Mutating a nanobody against an AraC-type protein from Pantoea

The target is an AraC-type DNA-binding domain-containing protein from an unclassified Pantoea, and the sequence used here may be just one domain of it. The site is a patch of helices and adjoining loops, where aromatic and aliphatic side chains lie among charged and polar ones.

Target sequence: MVDSQKIIEGLTDWINLRLSEPLTIDKIAHRSGYTKWHLQRMFRRVKGTTLIAYIRNQRLEKAYAELLQTADSLSTVAQRNGFNSPESFSRAFTQRFILTPTEFRRIHNSAD

Starting nanobody: EVQLVESGGGLVQAGGSLRLSCVASGITLGNDGLAWYRQPPGNERDWVATIIGDFTVYADSVKGRFTVSRDNAKNTLYLQMNSLEPEDTATYYCWDIRRKIWGQGTLVTVSS

The two are predicted to dock like this:
């Protein structure tokens, strides 16, 4: 019997090392050896969320740390984490983390 | 009046552990965003960890050694610090993201 939990854990390990790369459902399904439909059903059962939502959340968490620990532009951080534009990144970030990316950096850089 | 009060700091040897507390008064914490920052002697404040709802994220320098948590029944934010190094010596502050309120700080000194 194939252990879906073990398969999904291996897949998430692989995904989390490649968050800065293009990650399509097609690429992930090919890597897993399952069809897109079976993979997404198995992933939802094991993780309780969609594959797309999982990846987006992991990228936002990575971006949060990058904003506070680097001086990279918002455009660079957005692109590295798979967002189509700084504007879409800023909206998703603010919805998740309450303040805009710019506000977070301003507070972090407040030295005085 | 709204206040955050940190405690639990002190002198500890390298490799040791401490648990910091941040007690909120005048507000109910809930699922709002809270963070730990630290200020090494003679340096600027650095971000350490953030908790928003169930989401936690850590600076690279403390990942794997520090754990942030929240007990809403006690209106308290915690920072469990393990495997302490002399570089962790700092005044530690808790911060309420939405209200932009800082605590007074608690000093942690890690000796070699």
């Amino acid at each position: 019997m194939v252990d879906s939990q073990k398969i999904i854990e291996g897949l998430t390990d692989w995904i989390n090392l490649r968050l800065s790369e293009p990650l399509t459902i097609d690429k992930i399904a090919h890597r897993s050896g399952y069809t897109k439909w079976h993979l997404q059903r198995m992933f939802r059962r094991v993780k309780g969320t969609t594959l797309i939502a999982y990846i987006r959340n992991q990228r936002l968490e990575k971006a949060y740390a990058e904003l506070l620990q680097t001086a990279d532009s918002l455009s660079t951080v957005a692109q590295r984490n798979g967002f189509n534009s700084p504007e879409s990144f800023s909206r998703a970030f603010t919805q998740r983390f309450i303040l805009t990316p710019t506000e977070f950096r301003r507070i972090h850089n407040s030295a005085d | 009046e709204v206040q955050l009060v940190e405690s639990g700091g002190g002198l500890v040897q390298a490799g040791g552990s401490l648990r910091l507390s941040c007690v909120a008064s005048g507000i109910t914490l809930g699922n709002d965003g809270l963070a730990w920052y630290r200020q090494p002697p003679g340096n600027e404040r650095d971000w350490v960890a953030t908790i928003i709802g169930d989401f936690t994220v850590y600076a690279d320098s403390v990942k794997g050694r520090f754990t942030v948590s929240r007990d809403n029944a006690k209106n308290t934010l915690y920072l469990q610090m393990n495997s302490l190094e002399p570089e962790d010596t700092a005044t530690y502050y808790c911060w309420d993201i939405r209200r932009k309120i800082w605590g007074q700080g608690t000093l942690v000194t890690v000796s070699s």

All structures and effects here are computed: each mutant is judged on its predicted interface, with no experiment behind the verdict. Residues are numbered sequentially along each chain, not by an antibody scheme.

In the starting model, the nanobody's CDR2 puts Thr50 and Val57 against target Tyr64, with Thr50 also hydrogen bonding to it, while Ile52 and Phe55 meet target Phe97. From CDR3, Trp95 rests on target Ile107, and Ile97 on target Leu99 and Phe104. Framework Trp47 covers target Tyr64, Ala65, Leu68 and Gln69, and a backbone hydrogen bond links framework Asp60 to that glutamine.

1. F55W, in CDR2, comes out behind the starting design in the prediction. The original phenylalanine lies against target Glu61, Arg96 and Phe97, whereas the mutant cannot be placed with confidence. Tryptophan keeps the aromatic character, so its larger double ring may simply be the wrong shape for this spot.

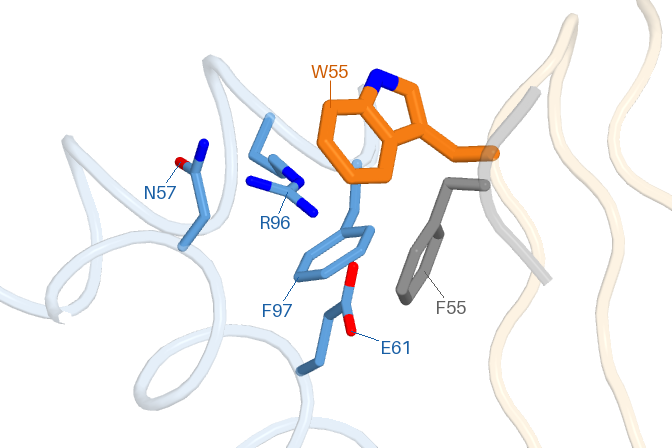
F55W is shown with the old side chain in gray, the new one in orange, and target Asn57, Glu61, Arg96 and Phe97 in blue. These views use one predicted model apiece and draw its polar contacts as dashes; the description keeps to bonds found in a majority of the models.

2. I97S, in CDR3, is predicted to be deleterious. Isoleucine gives target Leu99 and Phe104 a hydrophobic partner, and with serine no reliable binding geometry emerges. A short, polar side chain probably leaves that greasy surface poorly covered.

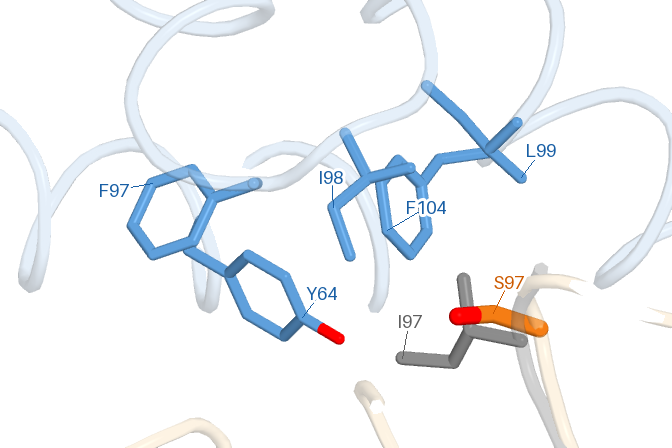
I97S is laid onto the earlier design's pose, near target Tyr64, Phe97, Ile98, Leu99 and Phe104.

3. With F55E, the prediction favors the starting design. The ring that met target Glu61, Arg96 and Phe97 is gone, and the glutamate's position is uncertain. A carboxylate could in principle pair with Arg96, but it would also be near Glu61 and would offer Phe97 little to pack against.

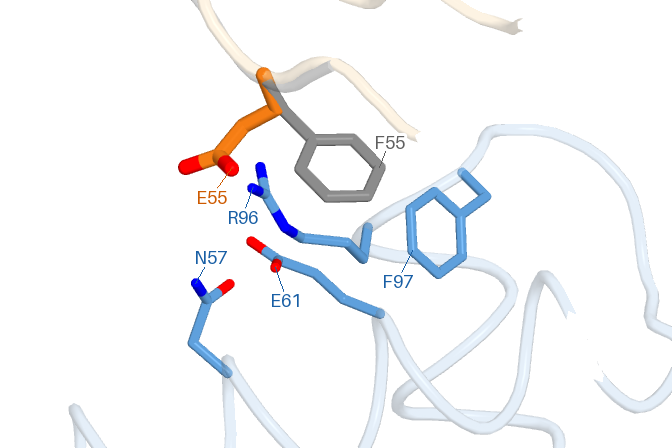
F55E is superimposed on the earlier design's pose beside target Asn57, Glu61, Arg96 and Phe97.

4. F55Y also falls behind in the prediction. Tyrosine adds only a hydroxyl to the ring that touched target Phe97 and its neighbors, yet the model no longer settles on a trustworthy complex. There may be no room or no suitable partner for a polar tip.

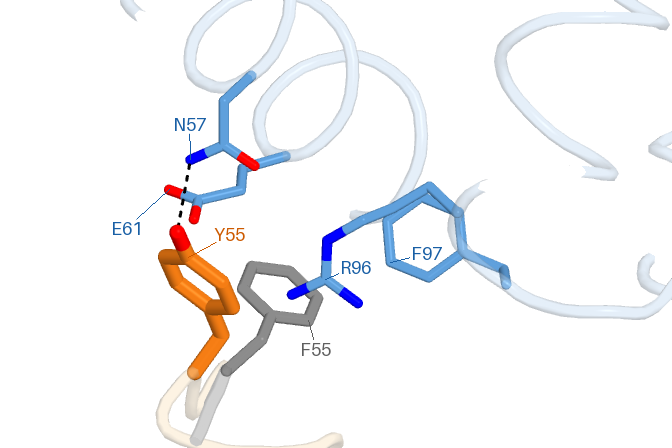
F55Y is drawn with target Asn57, Glu61, Arg96 and Phe97.

5. V57F, in CDR2, is predicted to be deleterious. Valine makes a compact contact with target Tyr64. Phenylalanine might be imagined stacking on that ring, but no dependable pose supports this, and the space may be too tight for a large side chain.

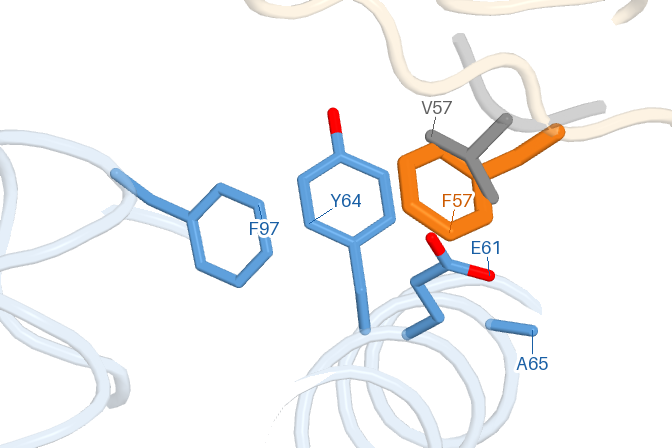
V57F appears beside target Glu61, Tyr64, Ala65 and Phe97.

6. The F55V mutant trails the starting design in the prediction. Its docking is unresolved, but valine is probably too short to span target Glu61, Arg96 and Phe97 as the flat phenyl ring does. Hydrophobicity alone seems insufficient here.

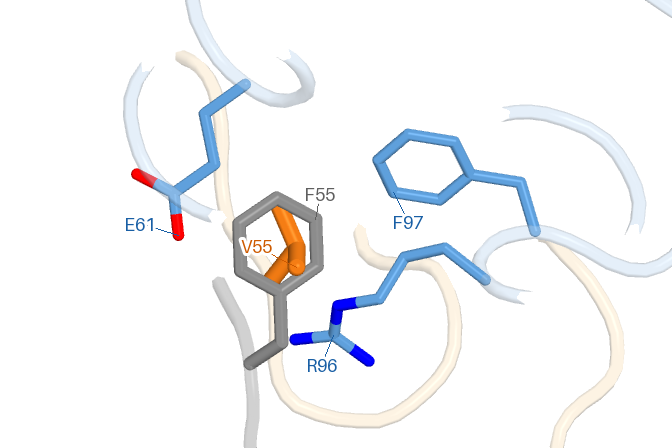
F55V is shown against target Glu61, Arg96 and Phe97.

7. I97L is predicted to be neutral and is not kept. Leucine could plausibly cover target Leu99 and Phe104 much as isoleucine does, although the mutant's pose is too uncertain to confirm it. Set beside serine, it suggests that nonpolar bulk matters more than where the side chain branches.

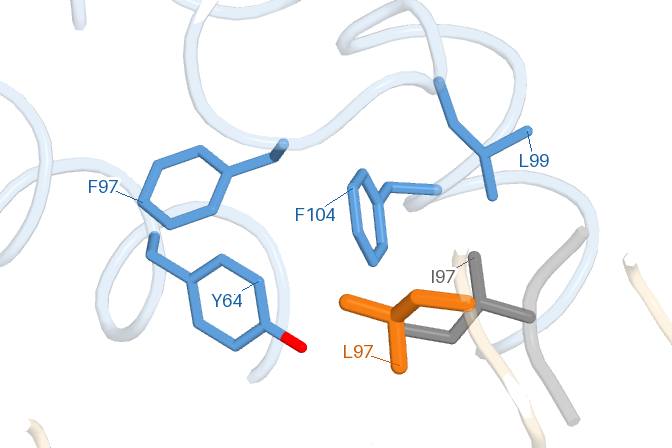
I97L is drawn among target Tyr64, Phe97, Leu99 and Phe104.

8. V57R comes out behind in the prediction. Valine's contact with target Tyr64 gives way to a poorly defined complex, with no evidence of a salt bridge to nearby target Glu61. Arginine and phenylalanine differ chemically but are both large, which points to size as their shared problem.

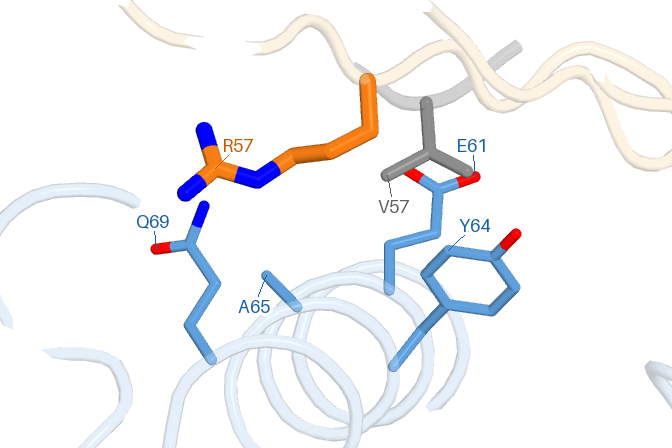
V57R is shown near target Glu61, Tyr64, Ala65 and Gln69.

9. For F55H, the predicted effect is deleterious. Histidine retains a flat ring, but no convincing arrangement replaces the phenylalanine's packing on target Glu61, Arg96 and Phe97. Imidazole is smaller and more polar, and may be a poorer match for their nonpolar surfaces.

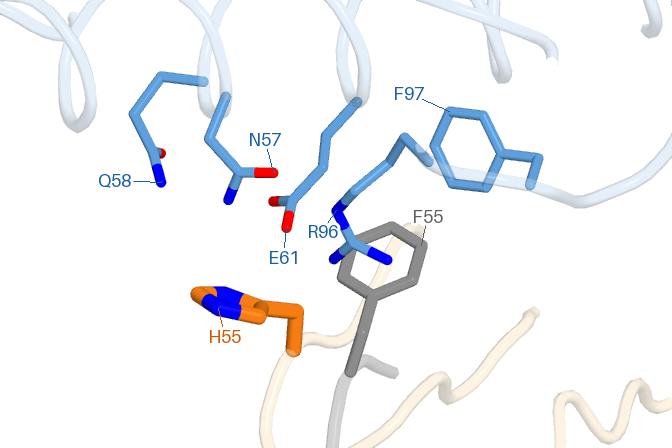
F55H appears with target Asn57, Gln58, Glu61, Arg96 and Phe97.

10. F55N likewise ends up behind in the prediction. A small amide replaces the ring that lay on target Phe97, and its contacts cannot be read reliably. With larger, smaller and more polar replacements all losing, the position appears to depend on both the shape and the nonpolar character of phenylalanine.

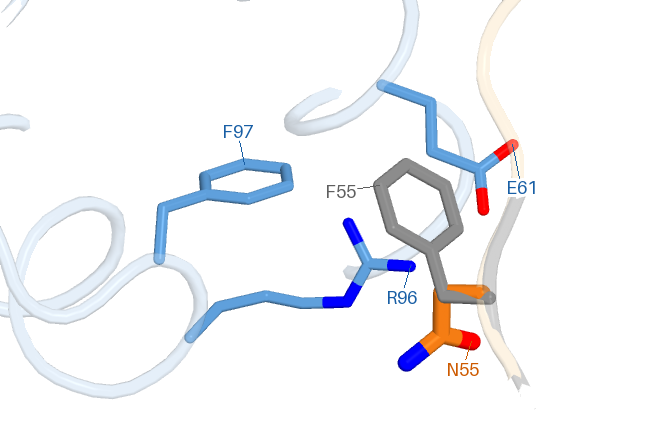
F55N is drawn beside target Glu61, Arg96 and Phe97.

11. G33R, in CDR1, is predicted to be deleterious. The glycine has no consistent target contact and the mutant has no well-defined pose, so contacts do not explain the result. Arginine might crowd the neighboring loops or disturb a backbone conformation that suits glycine.

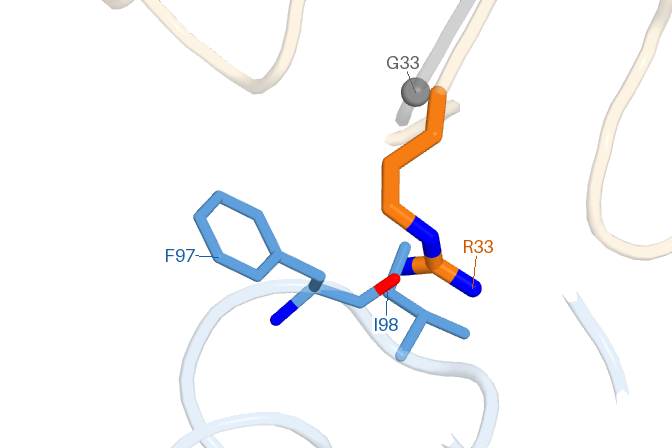
G33R is laid onto the earlier design's pose, with target Phe97 and Ile98.

12. I52W, in CDR2, comes out far ahead in the prediction and becomes the best design so far. Isoleucine reaches only target Phe97, while tryptophan keeps that contact and extends to target Ile98. The broad indole probably buries hydrophobic surface that the smaller side chain left open, where the target's helix runs into a loop.

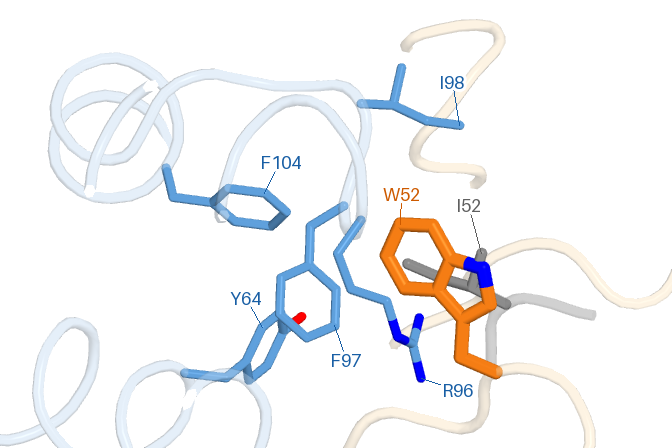
I52W is shown with target Tyr64, Arg96, Phe97, Ile98 and Phe104.

13. Y58R, in CDR2 of the I52W design, is predicted to be deleterious. The tyrosine only grazes target Gln69, and arginine finds no lasting partner on the target. Over in CDR3, binder Ile97 loses its packing against target Leu99 and Phe104, which suggests that the mutation alters how the nanobody sits.

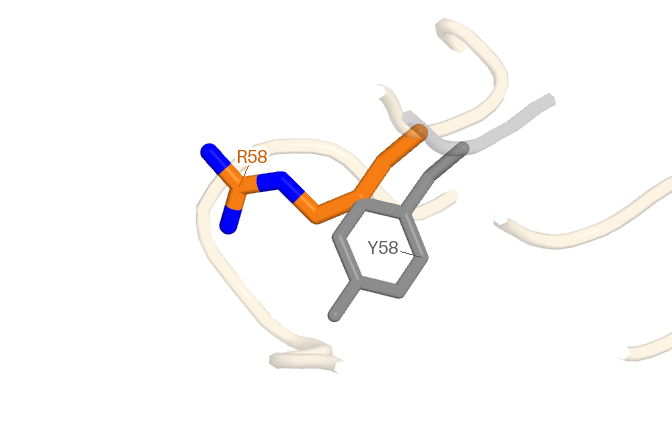
Y58R is shown with no target residue close enough to draw.

14. Adding N31D to the I52W design makes no appreciable difference in the prediction, and it is not carried forward. Neither asparagine nor aspartate at this CDR1 position engages the target consistently, so the added charge presumably has little to act on.

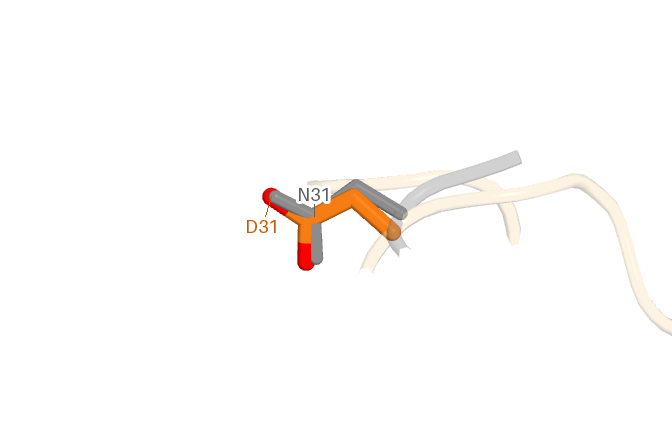
N31D is seen in close-up, with no target residue within drawing range.

15. D32N, also in CDR1, comes out far behind the I52W design in the prediction. Aspartate merely brushes target Ile98, yet with asparagine the complex cannot be modelled confidently. So light a contact does not account for so large a loss; perhaps the carboxylate helps hold the nanobody's own loops in shape.

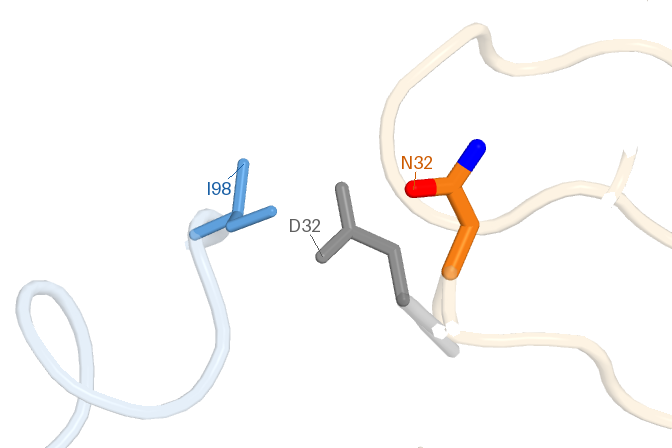
D32N is superimposed on the earlier design's pose next to target Ile98.

16. V57P is predicted to be beneficial and is kept alongside I52W. Proline rests on target Tyr64 just as valine does, so no new partner explains the gain. Unlike phenylalanine or arginine it is compact, and its ring may sit well against the tyrosine while restraining the CDR2 backbone.

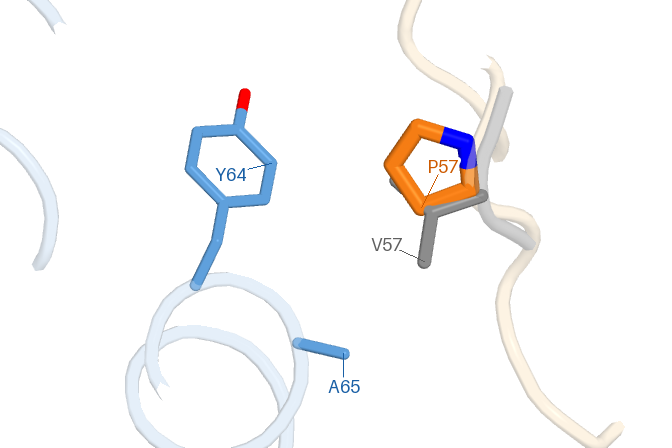
V57P is drawn with target Tyr64 and Ala65.

The best design overall is I52W+V57P, which comes out far ahead of the start in the prediction, with a moderately confident modelled interface.

Final nanobody: EVQLVESGGGLVQAGGSLRLSCVASGITLGNDGLAWYRQPPGNERDWVATIWGDFTPYADSVKGRFTVSRDNAKNTLYLQMNSLEPEDTATYYCWDIRRKIWGQGTLVTVSS

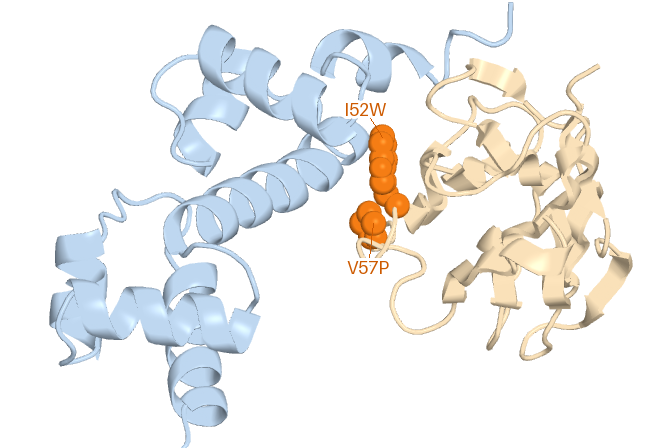
The whole final complex is shown with the target in pale blue, the binder in pale orange, and the I52W+V57P side chains as orange spheres.

Against this target, the predictions favor closely fitted hydrophobic coverage, led by CDR2. They prefer a broad tryptophan at binder position 52 over target Phe97 and Ile98, and phenylalanine at 55, which in the final model meets target Glu61, Tyr64 and Phe97. Position 57 does best with a compact residue, proline ahead of valine, joining binder Trp47 and the hydrogen-bonding Thr50 around target Tyr64. Binder position 97 suits an aliphatic side chain, isoleucine or leucine, for target Leu99 and Phe104.

Other modelled contacts complete the interface, though no mutation tests them. Binder Tyr37, Trp95 and Trp102 gather on target Ile107, binder Arg98 lies against target Ile98, and binder Asp60 keeps its backbone hydrogen bond with target Gln69. Binder Lys100 touches target Leu99 and forms a salt bridge with target Glu103.

On the binder, the predictions argue against replacing Phe55, even conservatively, putting a large side chain at 57 or a small polar one at 97, and introducing arginine at 33 or 58. They also favor keeping Asp32: a residue that hardly meets the target is not necessarily free to change.